Student: The target is a YdhG-like domain-containing protein from the Parcubacteria group.

Target sequence: MMSIANQNTMSSEKTQKNMQKPKNIIKRFLAWIGLKEKIHNNESLPPLFKENEIWWSYIGENVGVEINGKDQKFTRPVFVFKKYDKYSFLGLPLTTKPKTGSWFAPITFIGINQNVVLSQGRVYDYRRFKEKIGELDEKDSKIIRDMYFKLHNIAEKNRPPVISDRSRG

Starting minibinder: SDEQANEELVLFYFELVSLAKTPAQHRAVARHLYKHLRKVRKRNPKQWKDLHKRSKKKLKKVKKRLAREAAAQ

The predicted pose of the binder on its target:
Amino acid sequence: MMSIANQNTMSSEKTQKNMQKPKNIIKRFLAWIGLKEKIHNNESLPPLFKENEIWWSYIGENVGVEINGKDQKFTRPVFVFKKYDKYSFLGLPLTTKPKTGSWFAPITFIGINQNVVLSQGRVYDYRRFKEKIGELDEKDSKIIRDMYFKLHNIAEKNRPPVISDRSRG
Amino acid sequence: SDEQANEELVLFYFELVSLAKTPAQHRAVARHLYKHLRKVRKRNPKQWKDLHKRSKKKLKKVKKRLAREAAAQ
Repeated sequence: MMSIANQNTMSSEKTQKNMQKPKNIIKRFLAWIGLKEKIHNNESLPPLFKENEIWWSYIGENVGVEINGKDQKFTRPVFVFKKYDKYSFLGLPLTTKPKTGSWFAPITFIGINQNVVLSQGRVYDYRRFKEKIGELDEKDSKIIRDMYFKLHNIAEKNRPPVISDRSRG
Repeated sequence: SDEQANEELVLFYFELVSLAKTPAQHRAVARHLYKHLRKVRKRNPKQWKDLHKRSKKKLKKVKKRLAREAAAQ
């Protein structure tokens, strides 16, 4: 269940009877700020994590169209797309919303159809990990990577044509 | 906190099982949920008692819904 527009609308309407939307947003930001400080100050050593794993992770409450964590918990499953070092990785969040198109890579995870949100990648510090909940197989991982590269123009095929020496492709 | 983290993952599995459309999907989510509950039992047995009870109720509710939907076909 993910939608930036749904997150803003549902959270405000559900938690407040007749209260204003700015009041609901302020409460969520304040709650997240406190948790964020605790996450930042966590002195635990990084877990052994690998690419293709899916971790229940803190995302927080963010701005505009940026993906938020769910409900009062500020969390969402995150796919480890690229591990940079022991401390950090490029993560792609998951959603259970039935989405289609070039921004969403369909997968089956824990028996349930879900989507990896390719347009919401960001760097994560390991302190945002809460719990490892699975790992995708090679087939789904390849699909995610192929679609991610295509969306972001990352490949030999995205090289612009040379004007004086037109290449195929 | 650990107690909050234990519950949050249970609620994630509740969301997933609510999306199940077949008994096989229900069983797959249930397996992951019970695997997590075993970890909770070791970490916090008091919390486990509550979460286990809530999980049995949730799984039963979804199973009944799936049976109704199958009968309606």

Tutor: Every structure and change in binding here is predicted, not measured.

Student: The binder's Phe12, in helix 1, rests against the target's Trp56, Pro77 and Ile133. Does Phe12Trp favour or disfavour binding?

Tutor: It is predicted to favour binding. Tryptophan keeps those contacts and also reaches the target's Phe109 and Ile110, so its larger ring probably covers more hydrophobic surface. This mutant becomes the reference, the design we build on and compare against.

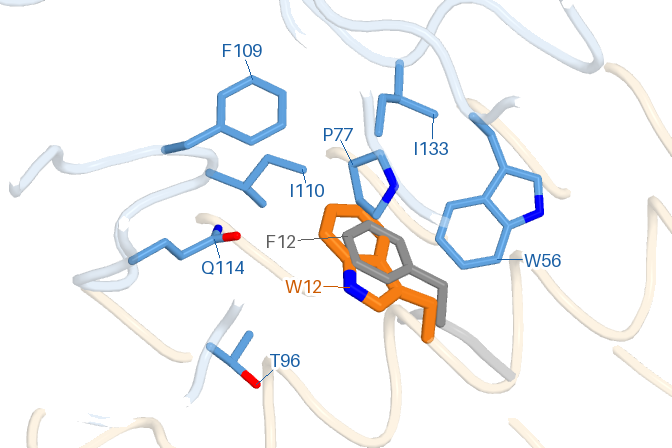
Phe12Trp, with the old side chain gray, the new one orange and target residues, including Trp56, Phe109 and Ile110, blue. Throughout, dashed lines are the polar contacts of just the one model drawn; the text counts only contacts that most of the models share.

Student: Leu16, one turn along, lies against the target's Ile110 and Ile112. Does Leu16Phe damage the interface?

Tutor: Yes, binding likely suffers badly. No reliable bound structure emerges, so I can only infer that a rigid ring fits poorly where leucine nestles.

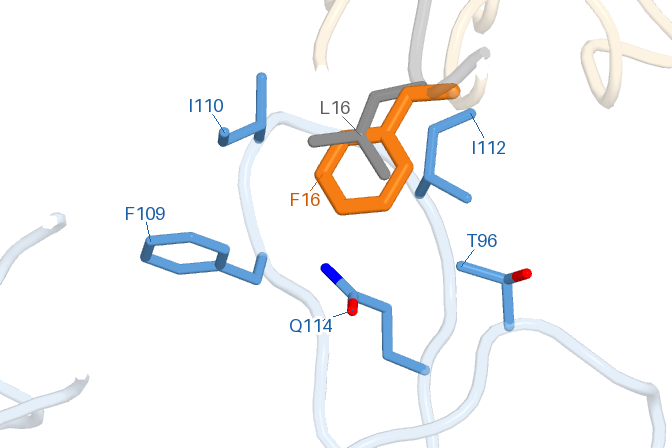
Leu16Phe beside the target's Ile110 and Ile112.

Student: Glu8, in helix 1, touches the target's Lys73 but sits near its negatively charged Asp71. Is binding better after Glu8Asp?

Tutor: No, it is predicted to be worse. Aspartate forms salt bridges with the target's Lys73 and Lys130, while the binder's Val29 loses contact with Ile110. The shorter side chain may shift the binder, though these contacts don't clearly explain the decline.

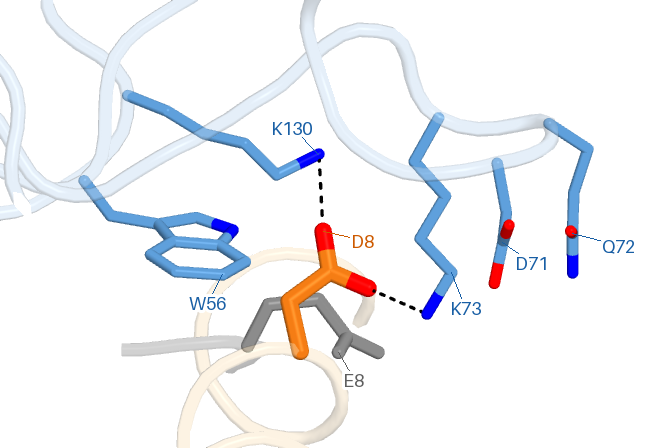
Glu8Asp near the target's Asp71, Lys73 and Lys130.

Student: Is binding preserved, improved or reduced if that glutamate beside the target's Lys73 turns aromatic, with Glu8Phe?

Tutor: Sharply reduced, in the prediction. The ring meets the target's Trp56 and Lys73, but the binder's Lys39 and Arg43 lose their salt bridges to Glu131, and its Ala5 leaves Lys130. Both replacements for Glu8 cost contacts elsewhere, suggesting that it helps seat the binder.

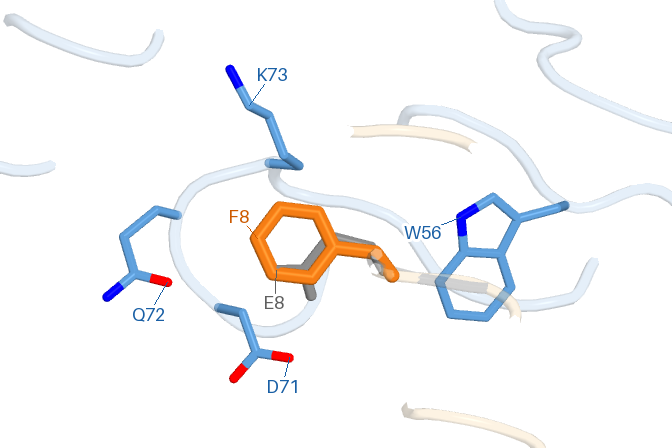
Glu8Phe near the target's Trp56 and Lys73.

Student: Ala28, in helix 2, only grazes the target's Ile110 and Gly111. If I only want mutants that improve binding, does Ala28Glu qualify?

Tutor: It qualifies; predicted binding goes up. Glutamate settles against both residues without forming a salt bridge, so its reach may matter more than its charge. The reference is now Phe12Trp/Ala28Glu.

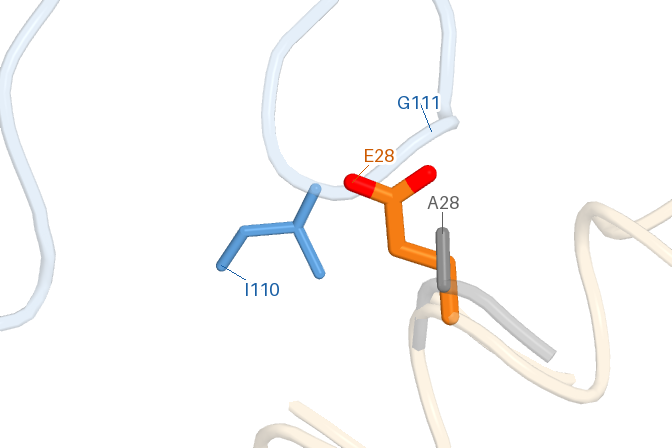
Ala28Glu beside the target's Ile110 and Gly111.

Student: His32, a turn further on, also touches the target's Ile110. What does His32Asn do for binding?

Tutor: It is predicted neither to help nor to hurt appreciably. Asparagine maintains the contact, so the ring seems dispensable. The reference keeps histidine.

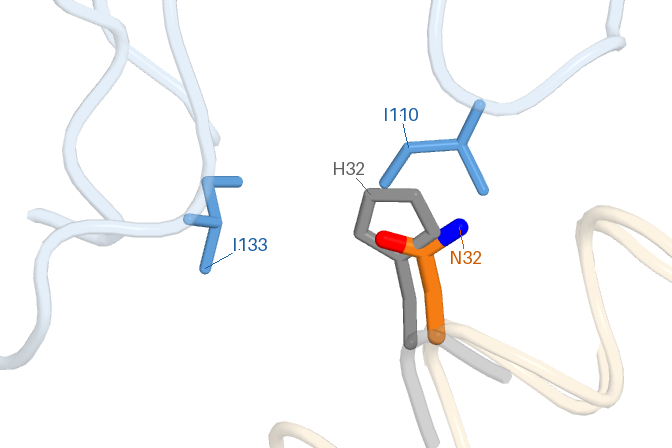
His32Asn with the target's Ile110 and Ile133.

Student: Ala20, in the loop after helix 1, just brushes the target's Ile112. Would Ala20Leu harm the interface?

Tutor: Yes, binding is expected to suffer greatly, and the complex cannot be modelled with confidence. Extra bulk may crowd the target or distort the binder's own turn.

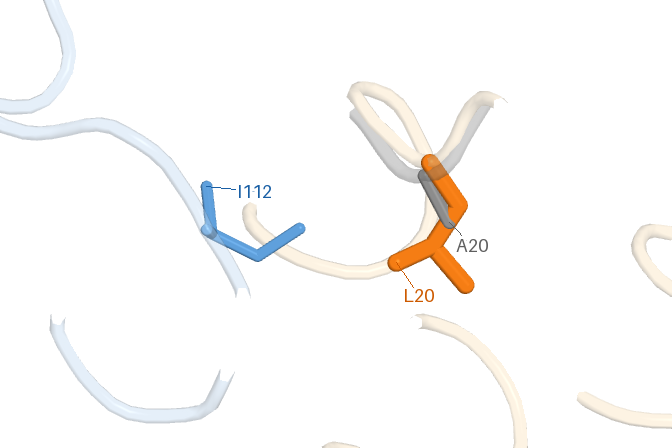
Ala20Leu near the target's Ile112.

Student: Trp12 now contacts the target's Trp56, Lys70, Pro77, Phe109, Ile110 and Ile133. Is binding better after the reversal, Trp12Phe?

Tutor: Not better; it is predicted to be about the same. Phenylalanine retains only Trp56, Lys70 and Pro77, so the contacts don't explain the tie. Tryptophan's earlier advantage may depend on the surrounding sequence, which now includes Glu28. Trp12 stays.

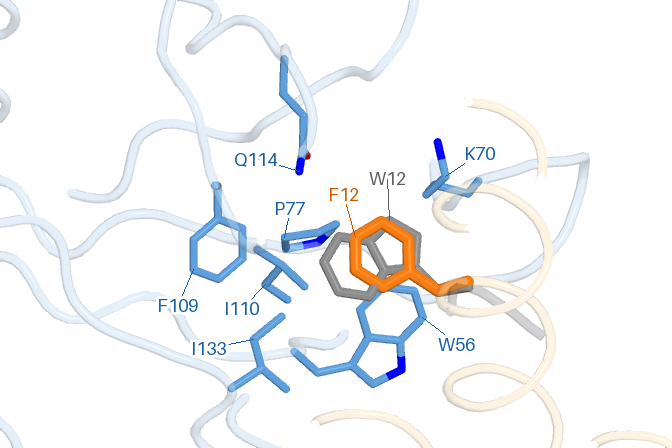
Trp12Phe among the target's Trp56, Lys70, Pro77, Phe109, Ile110 and Ile133.

Student: Glu15, in helix 1, makes a salt bridge with the target's Lys70 and a hydrogen bond to its Thr96. Does Glu15Met preserve, improve or reduce binding?

Tutor: It greatly reduces predicted binding, leaving no dependable placement on the target. Methionine has similar reach but no charge and little hydrogen-bonding ability, so those polar links probably matter.

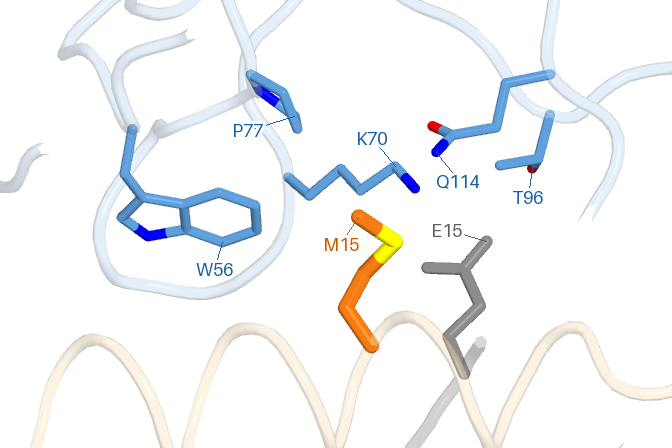
Glu15Met near the target's Lys70 and Thr96.

Student: Back to Ala20 and its light touch on the target's Ile112. Would Ala20Trp count as an improvement?

Tutor: It wouldn't; predicted binding falls steeply, again without a trustworthy complex. Aliphatic and aromatic replacements fare alike, which suggests this loop position has little room.

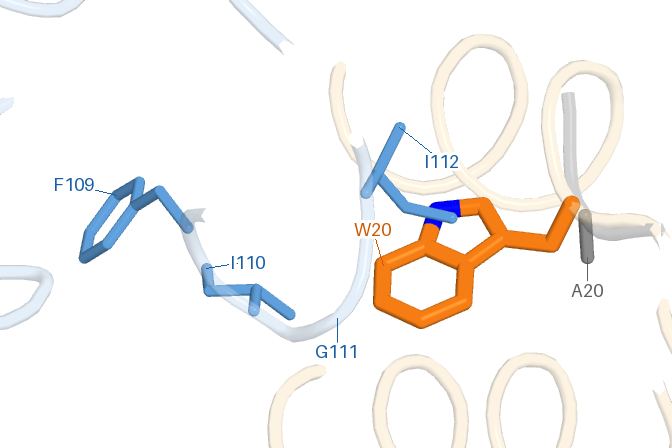
Ala20Trp laid onto the reference's pose, near the target's Ile110 and Ile112.

Student: Gln4, early in helix 1, leans on the target's Lys73. Does Gln4Tyr help or hinder binding?

Tutor: Neither, by the prediction. Tyrosine leans on the same lysine and finds no further partner, as might be expected at an exposed edge. Gln4 remains.

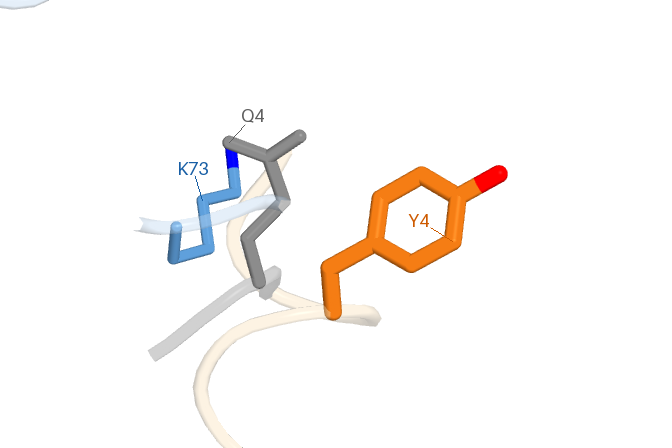
Gln4Tyr beside the target's Lys73.

Student: Gln25, in helix 2, hydrogen-bonds to the backbone of the target's Gly111. Can you tell me whether Gln25Met damages the interface?

Tutor: Yes, binding likely suffers severely, and no convincing bound arrangement appears. Methionine lacks the amide that makes this bond, which may hold helix 2 against the target's loop.

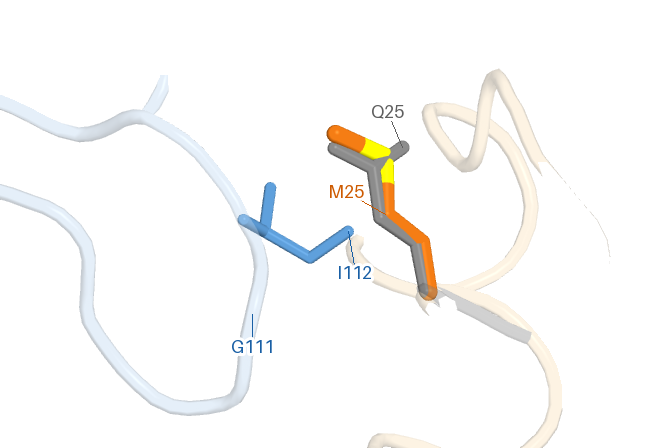
Gln25Met laid onto the reference's pose, beside the target's Gly111 and Ile112.

Student: Glu28 sits against the target's Ile110 and Gly111. Is binding better after Glu28Asn, or not?

Tutor: It's predicted to be worse. Asparagine scarcely reaches either residue, much like the original alanine. That supports a need for length, although charge changes too and could contribute.

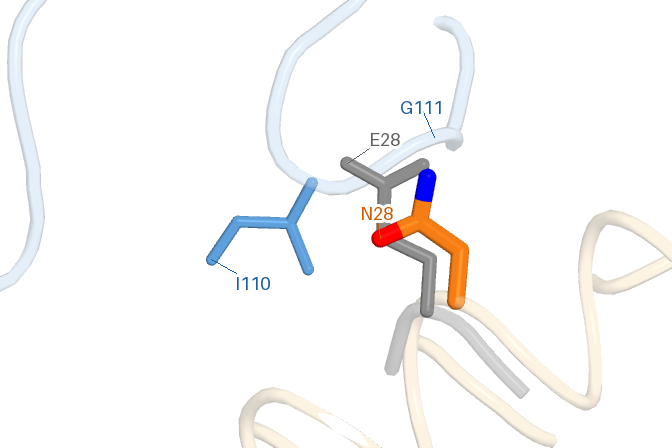
Glu28Asn beside the target's Ile110 and Gly111.

Student: His36, in helix 2, makes only faint contact with the target's Glu131. Is binding preserved, improved or reduced following His36Phe?

Tutor: Improved, according to the prediction. Phenylalanine lies against Glu131, perhaps along its nonpolar stem. The binder's Asn6 also gains a hydrogen bond to Lys130, and its Glu8 meets Asp71 despite their like charges, so a shift in seating may contribute. Phe36 joins the reference.

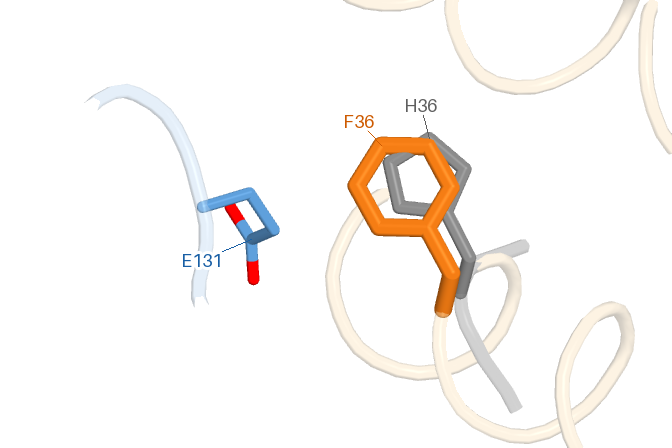
His36Phe beside the target's Glu131.

Student: Leu9, in helix 1, contacts the target's Trp56, Glu131 and Ile133. Does Leu9Met qualify as a gain?

Tutor: It doesn't; predicted binding goes down. Methionine keeps Trp56 and Glu131 but loses Ile133, and the binder's Trp12 loses Phe109, though its Gln4 gains a hydrogen bond to Lys73. Branched leucine probably fills this spot better, and it stays.

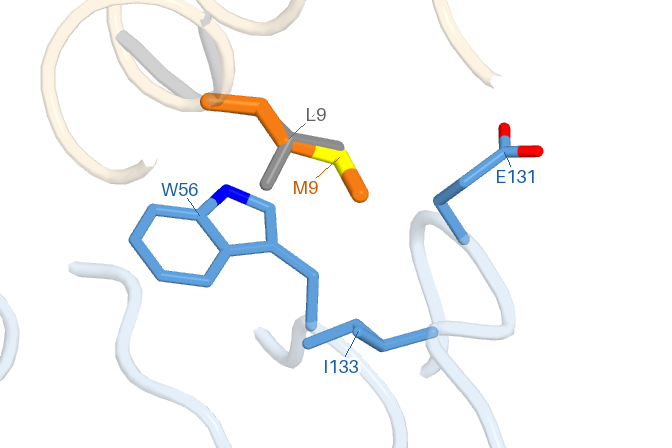
Leu9Met among the target's Trp56, Glu131 and Ile133.

Student: Which design comes out best overall?

Tutor: Phe12Trp/Ala28Glu/His36Phe, which has a confidently modelled interface and is predicted to bind far better than the starting design.

Final sequence: SDEQANEELVLWYFELVSLAKTPAQHREVARHLYKFLRKVRKRNPKQWKDLHKRSKKKLKKVKKRLAREAAAQ

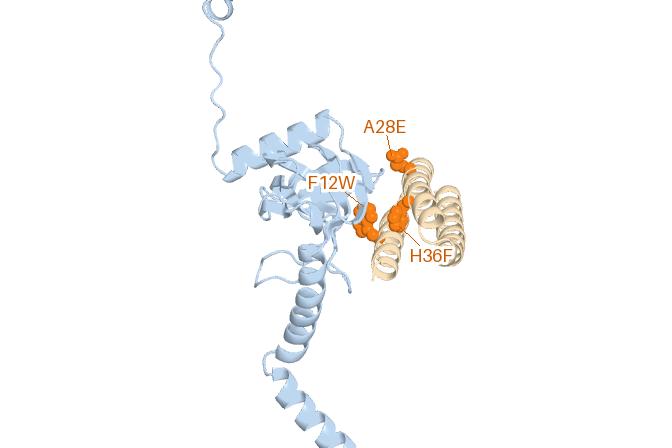
The final complex, with the target pale blue, the binder pale orange and the side chains at 12, 28 and 36 as orange spheres.

Student: So what does this target want from a binder?

Tutor: The predictions favour a hydrophobic centre on helix 1: leucine at 9 against the target's Trp56 and Ile133, an aromatic ring at 12 over Trp56 and Pro77, and leucine at 16 against Ile110 and Ile112. Tryptophan is ahead of or level with phenylalanine at 12.

Around that centre, they favour specific polar partners: the binder's Glu15 for the target's Lys70 and Thr96, Gln25 for the Gly111 backbone, and Glu8, which in the final model hydrogen-bonds to the backbone of Gln72 and Lys73. On helix 2, glutamate at 28 reaches Ile110 and Gly111, while phenylalanine at 36 lies against Glu131, the salt-bridge partner of the binder's Lys39 and Arg43. Positions 4 and 32 each tolerate the substitution tried.

They disfavour bulk at 20, an aromatic ring at 8 or 16, shorter side chains at 8 or 28, and methionine at 9, 15 or 25.